# Side-chain chemistry at a minibinder interface with TDP-fucosamine acetyltransferase

The target was TDP-fucosamine acetyltransferase from Hyphomicrobiales.

Target sequence: MEIEPLIEGKGEACRQIMRDLPLWFPEPEGHEAAARRVDDMDVLVCREEGIVAGLIALEEQTDSAMEIFLLAVDERFHRRGIGRELVDAAAELAKERQFDLLTVKTLAPRGRKEPHLDATRSFYSSVGFLRAEVFPTLWHPDHPCLFMIKPLAARPA

Starting binder: MEEILELARQGPEEAKALILILEDIFSDLFEELMETDEEDEERREELKETMIQVNKTLFRVMDILGEQEGNEEGMAELMRALGQSLEFFD

A model of the two together, with the target as the first chain:
Amino acid sequence: MEIEPLIEGKGEACRQIMRDLPLWFPEPEGHEAAARRVDDMDVLVCREEGIVAGLIALEEQTDSAMEIFLLAVDERFHRRGIGRELVDAAAELAKERQFDLLTVKTLAPRGRKEPHLDATRSFYSSVGFLRAEVFPTLWHPDHPCLFMIKPLAARPA
Amino acid sequence: MEEILELARQGPEEAKALILILEDIFSDLFEELMETDEEDEERREELKETMIQVNKTLFRVMDILGEQEGNEEGMAELMRALGQSLEFFD
């Protein structure tokens, strides 16, 4: 498992991994929109057998926090710890850049059966993200945003 | 799909109702996929194909709602968050 920063080809890597996950990213327009955004971000990739098996894109949210814009692992390589390794590498990059926090936005629980989203929230908790706040109308009232924060130091400021 | 999209275009209340229904359908399909024997390749592929079509319809209805309410940016962010693929166990 090899994780490395991408300097060139960020958008193409983003398009490719999203295209290879049509169950989760079913629309090509979404692939292109994300690809345009990641060119201006820090992007780390995991390569397996010569292909991009996983991608994490980080966007500066404030001078203290970097946010996960996109985290995706190719279905062929699921259950190999790639998601955890990508988050760990992102945390090290953010620490090197003097950031105090990683953040992520995901769907808050809403009293509905959503096992795939339960799994997503459990993953972020397992890699050290804490549930910090619910923004009930950031996206849409029926879809409350759960803001999660991973401290990068022993005591954030 | 076209009939669902035309219903969604009638207004934001119609679109919101369709989103919740499609999300419930997707969640039920996902649970069934997780309960299906990994060796039953034909059934698993059928479920995945159905899930892709449900999610495609869902995202198009979300785009319609975003246009109706002038919140295209918020809906785009939501769709990216909903679509991110993660391992269930790392």

Every structure and binding outcome described here was predicted by computation rather than measured.

## The binder's helices and the target's loops

The first candidate, E23->P/L78->E/L86->M, scored far below the starting design, which remained the running best. Binder E23 had formed a salt bridge with target R110 and a hydrogen bond with target H143; proline made neither and tends to disrupt helices. Binder E78 brought a charge against target W139, though it gained hydrogen bonds nearby. At binder position 86, methionine lay against target A72, whereas leucine had met T120 and F123.

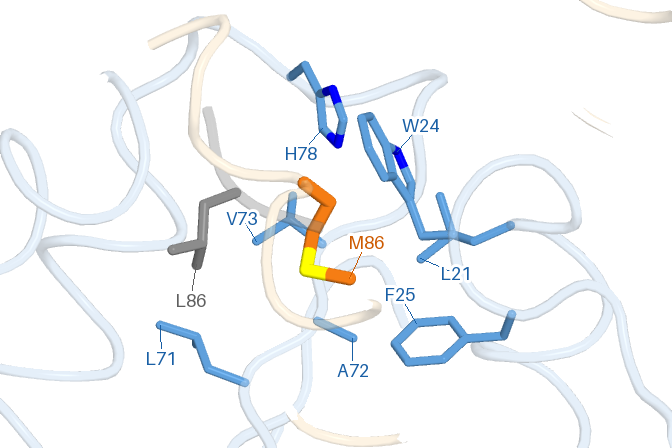
L86->M near target L71, A72 and H78, with the old side chain gray, the new one orange and target residues blue. Dashes in these pictures mark polar contacts in a single prediction; the text goes by what most predictions agree on, which may be fewer bonds.

With E23->H/K56->R/F59->M, computed binding went down sharply. The binder could not be placed reliably, so its new contacts were unknown. The mutations removed the acid paired with target R110 and the ring resting on target P26, and either might have mattered.

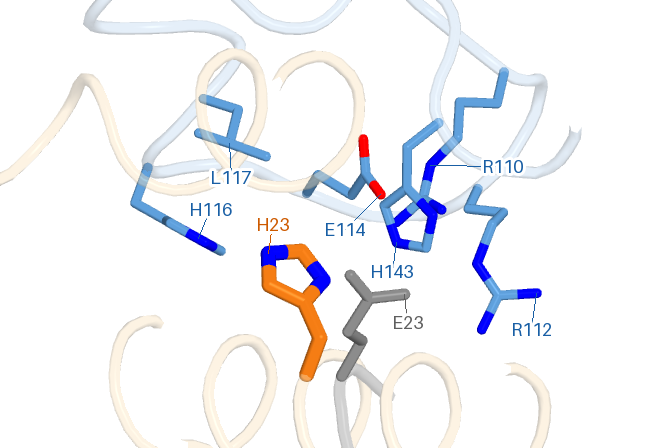
E23->H, laid onto the earlier design's pose, near target R110, E114 and H143.

D28->R/K48->R/L78->R gave a large predicted loss. Reversing the charge of binder D28 ended its salt bridge with target K113, while binder R48 preserved the pairing with target E75. Binder R78 still lay against target W139 and H143, but a charge may have suited that aromatic surface less well than leucine.

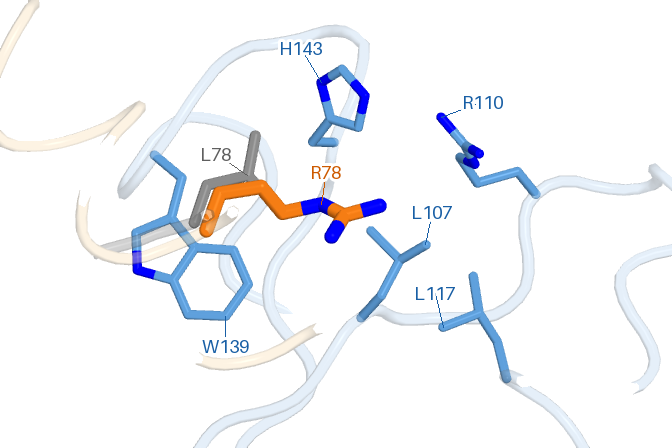
L78->R beside target L107, W139 and H143.

## The binder's tail and acidic side chains

S85->A/F88->L/D90->N came out ahead in the prediction and became the running best. Binder F88 had only grazed target R79, whereas leucine settled against target W24 and H116. Binder A85 kept contact with target W24, and binder N90 hydrogen-bonded to the target backbone at G83 instead of R84. Better tail packing was a plausible cause, but no single mutation could be credited.

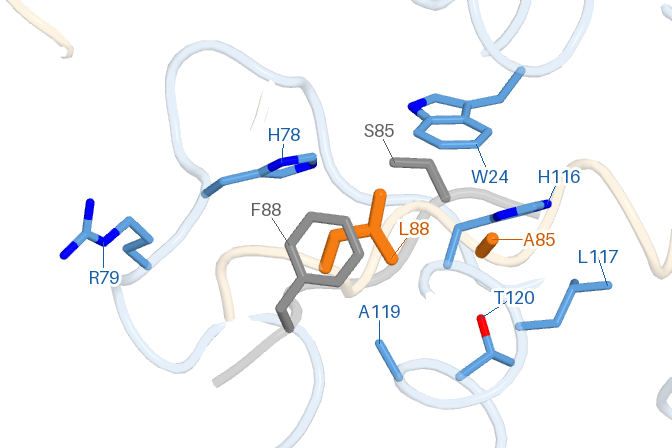
S85->A and F88->L near target W24, R79 and H116.

Built on that design, F26->S/E38->D/F89->H was predicted to bind far worse. Binder F26 had covered target L23, W24 and H116, binder E38 had paired with target R79, and binder F89 had rested on target H78 and R79. None of the replacements held a lasting contact, suggesting that they lacked the necessary reach or nonpolar surface.

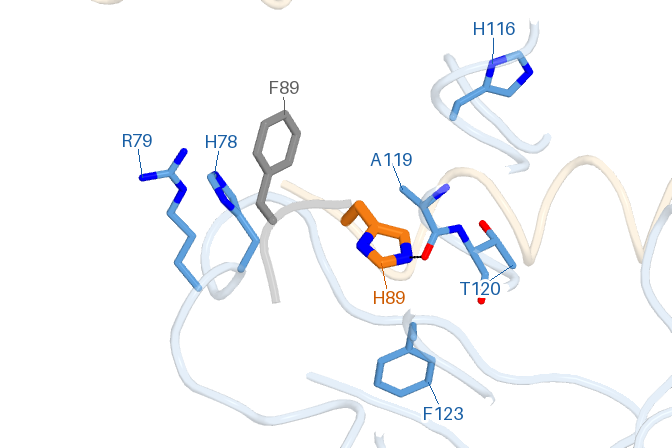
F89->H near target H78, R79 and F123.

The candidate S27->H/I52->H/E77->F fell far behind in the prediction. Binder H27 kept serine's hydrogen bond to the backbone of target K113 and added packing. However, binder H52 set a polar ring against nonpolar target P22 and L23, and binder F77 lost glutamate's hydrogen bond to target W139. Those changes may have outweighed the added packing.

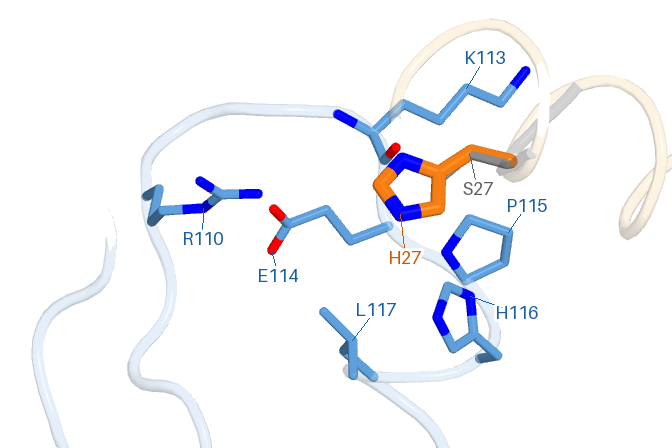
S27->H beside target K113, E114, P115 and H116.

For E23->L/S27->G/E77->M, the predicted loss was large. The mutations removed, respectively, the polar links to target R110 and H143, the K113 backbone, and W139. Binder M77 still touched that tryptophan, so packing alone apparently could not compensate. Glycine may also have loosened the binder's second helix.

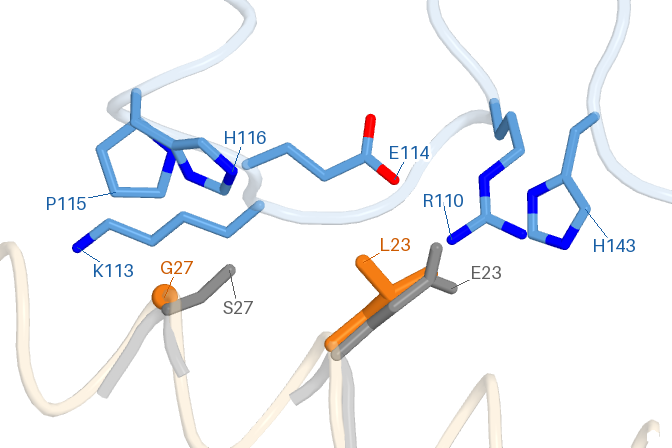
E23->L and S27->G near target R110, K113 and H143.

L65->M/E77->R/E87->D scored far below the running best. Binder M65 stayed against target H140, but binder R77 gave up the hydrogen bond to target W139. In the tail, binder D87 met target V73 and hydrogen-bonded to H78, where glutamate had lain against target F123. The lost bond to the tryptophan was again a possible cause.

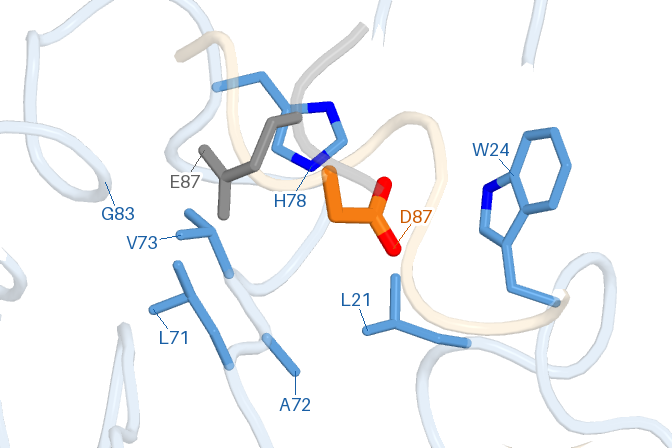
E87->D near target L71, V73 and H78.

Computed binding went down steeply with E23->D/L86->M/L88->K. The binder adopted a different pose, in which none of the new residues steadily engaged the target. Aspartate kept the charge at binder position 23 but shortened its reach, and lysine replaced a leucine that had lain on target W24 and H116. The rearrangement obscured their separate effects.

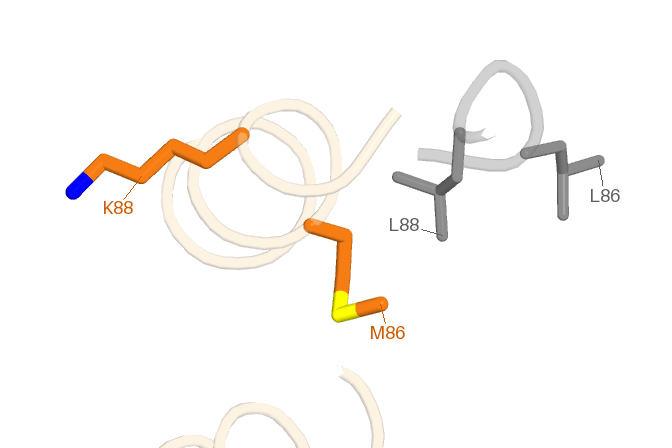
L86->M and L88->K, with the old binder laid onto the new pose and no target residue near enough to draw.

I19->L/E31->L/K56->R was predicted to bind worse. Binder position 19 remained at the fringe of target H143. Binder L31 lost glutamate's salt bridge and packing with target K113, while binder R56 gained both with target E27. Salt bridges on different parts of the target were apparently not interchangeable.

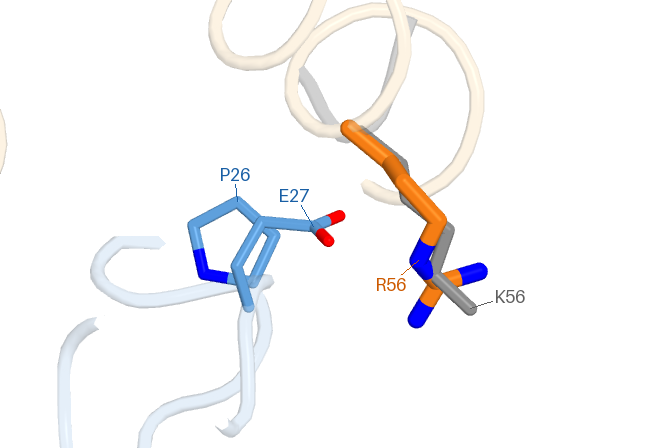
K56->R beside target P26 and E27.

## Around target W24, W139 and H140

K16->R/G83->S/L88->F brought a predicted gain and became the running best. Binder K16 had only brushed target D142; arginine formed a salt bridge there and leaned on target H140. Binder S83 added a hydrogen bond to the backbone of target W24 and contact with F25. The restored binder F88 scarcely reached target H78, so the earlier leucine's packing seemed dispensable in this setting.

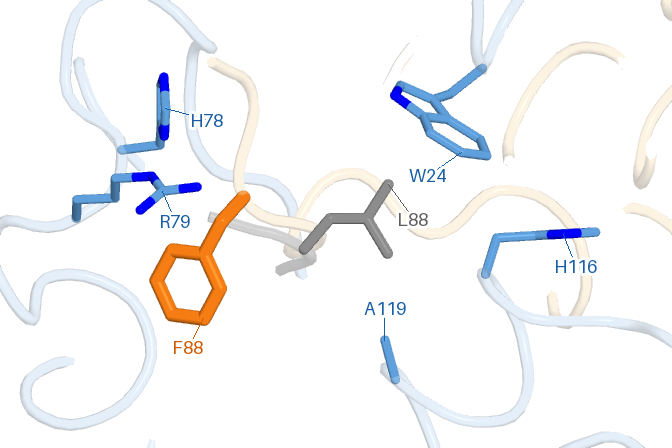
L88->F near target W24, H78 and H116.

Against this new running best, E23->A/F30->W/N90->S came out far behind in the prediction. The pose shifted, leaving all the mutated residues without stable contacts. Alanine could not pair with target R110, and tryptophan may have been too bulky for the site that binder F30 had occupied among target W24, P115 and H116.

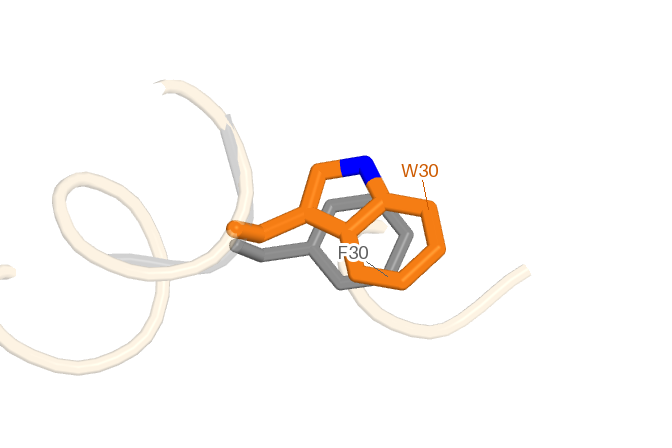
F30->W, with the old binder laid onto the new pose and no target residue within drawing distance.

M75->Y/L78->M/A85->W produced a large predicted loss. The contacts did not explain it well: each position kept its target partners, and binder Y75 even added a hydrogen bond to target H140. One possibility was that binder W85 crowded the space beside target L21 and W24, where serine and alanine had fitted.

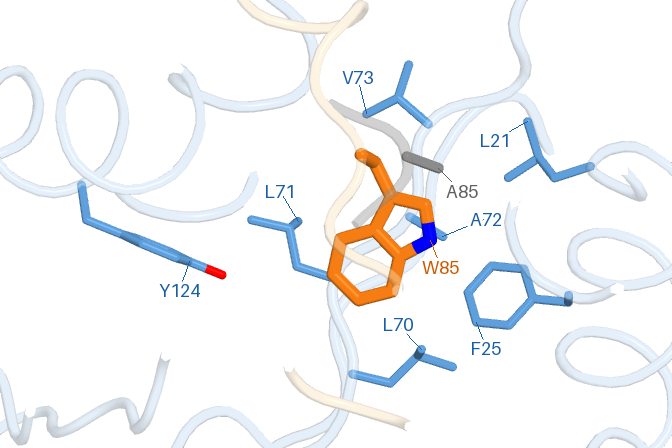
A85->W among target L21, F25, L71 and Y124.

The candidate M51->I/M62->K/L65->F scored far below the running best. Binder I51 and F65 stayed on target L23 and H140, respectively, and binder position 62 remained marginal to target H143. Elsewhere, binder R16 and E69 lost their contacts with target H140, hinting that the bulkier phenylalanine disturbed its neighbors.

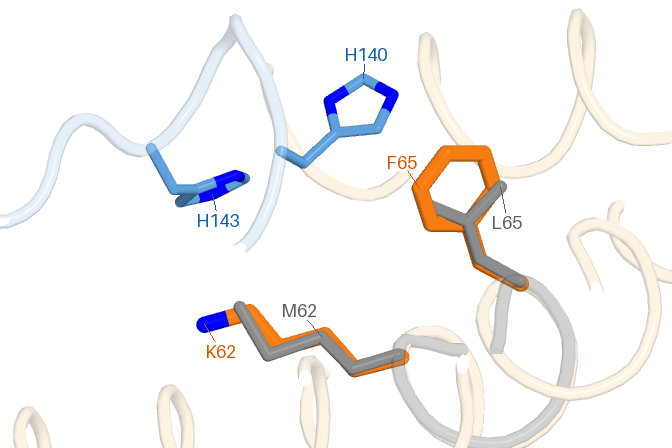
L65->F and M62->K near target H140 and H143.

With T50->I/M75->A/S83->G, computed binding was about unchanged, and the running best was kept. Binder position 50 had no lasting target contact in either form. Binder A75 lost methionine's contact with target H140, and binder G83 lost serine's hold on target W24 and F25. Neither seemed essential, which pointed toward binder R16 in the earlier gain without proving its role.

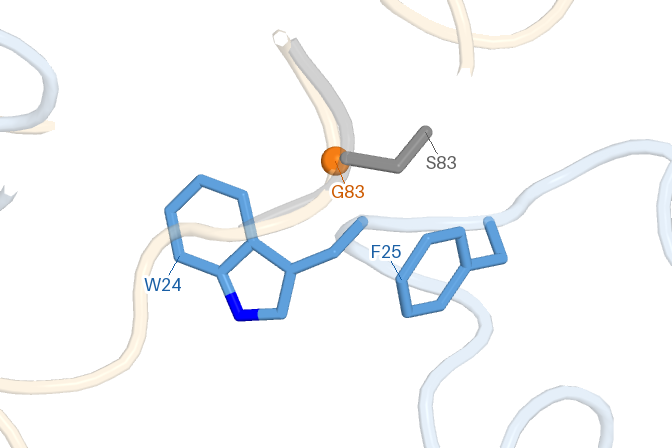
S83->G beside target W24 and F25.

## Around target H116 and Y124

F26->L/F30->I/R80->Q scored about level with the running best and was not carried forward. Both smaller hydrophobic residues lost contact with target W24, although binder I30 still met target P115 and H116. Binder Q80 removed a positive charge near target R37 and hydrogen-bonded to the backbone of target F69, perhaps offsetting the reduced packing.

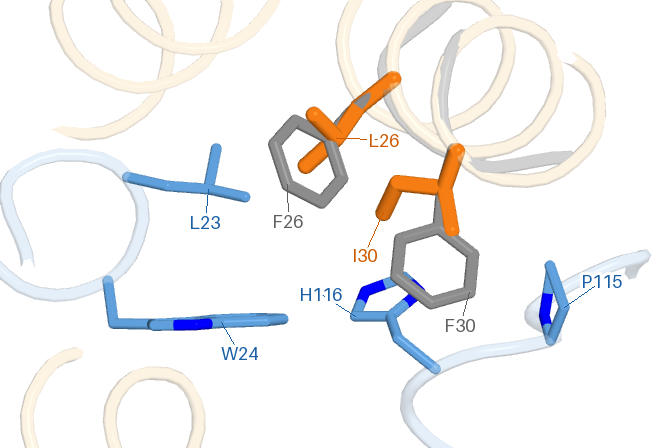
F30->I and F26->L near target L23, W24, P115 and H116.

F26->H/L78->Y/F88->Y was predicted to bind much worse. Binder H26 kept contact with target H116 but lost L23 and W24. Leucine had lost those too in a tolerated candidate, so any cost here more likely came from polarity. Binder Y78 extended to target L107, binder Y88 only skimmed target F123, and binder E23 no longer lay against target H143.

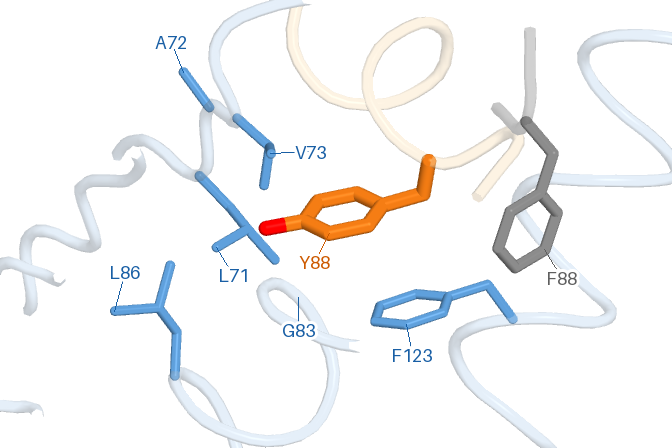
F88->Y, with the old binder laid onto the new pose, near target L71, V73 and F123.

N71->V/M75->T/Q84->M sent computed binding far down. No reliable pose emerged. Binder N71 had hydrogen-bonded to the backbone of target W139, and binder Q84 to target Y124, roles that nonpolar side chains fill poorly. However, both the bond to target Y124 and the packing of binder M75 had been lost in candidates that scored level, so the cause remained uncertain.

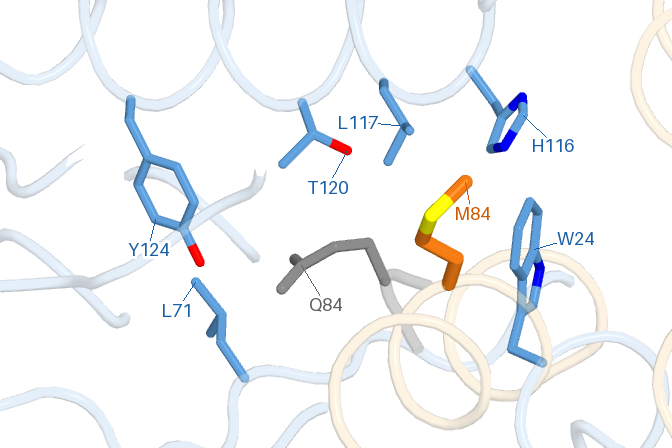
Q84->M, laid onto the earlier design's pose, near target W24, T120 and Y124.

## The whole interface

The best design overall carried K16->R/G83->S/S85->A/D90->N, with position 88 back at its original phenylalanine. It was predicted to bind far better than the start, and its interface was modelled with confidence.

Final binder: MEEILELARQGPEEARALILILEDIFSDLFEELMETDEEDEERREELKETMIQVNKTLFRVMDILGEQEGNEEGMAELMRALSQALEFFN

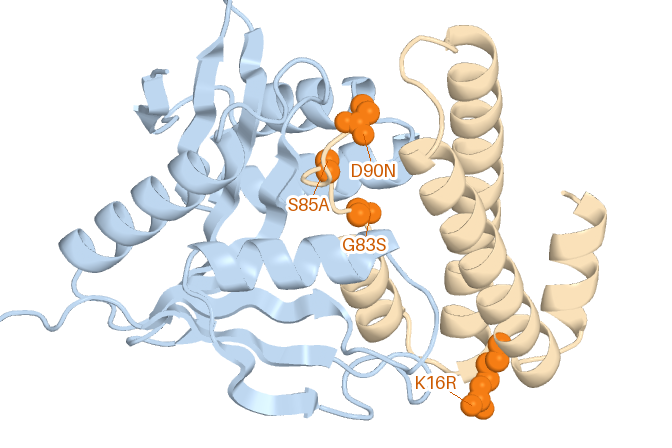
The whole final complex, with the target pale blue, the binder pale orange and the side chains that differ from the start as orange spheres.

Because mutations always came in groups, preferences at single positions remained inferences. The predictions favored acids at binder positions 23, 24, 28 and 31, facing the basic target loop of R110, R112 and K113. Around target W139 to H143, they favored binder R16 for a salt bridge, E77 for a hydrogen bond and L78 for nonpolar packing. Every candidate that replaced binder E23, E77 or L78 suffered a large predicted loss.

Near target L23, W24 and H116, the predictions favored hydrophobic residues at binder positions 26 and 30, with leucine and isoleucine tolerated alongside R80->Q. They also favored keeping binder M51, I52 and F59 against target P22, L23 and P26, and a small residue at binder position 85. They disfavored candidates that removed or reversed the acids facing the basic loop, put polar or charged groups into nonpolar contacts, or added bulky rings at binder positions 30, 65 and 85.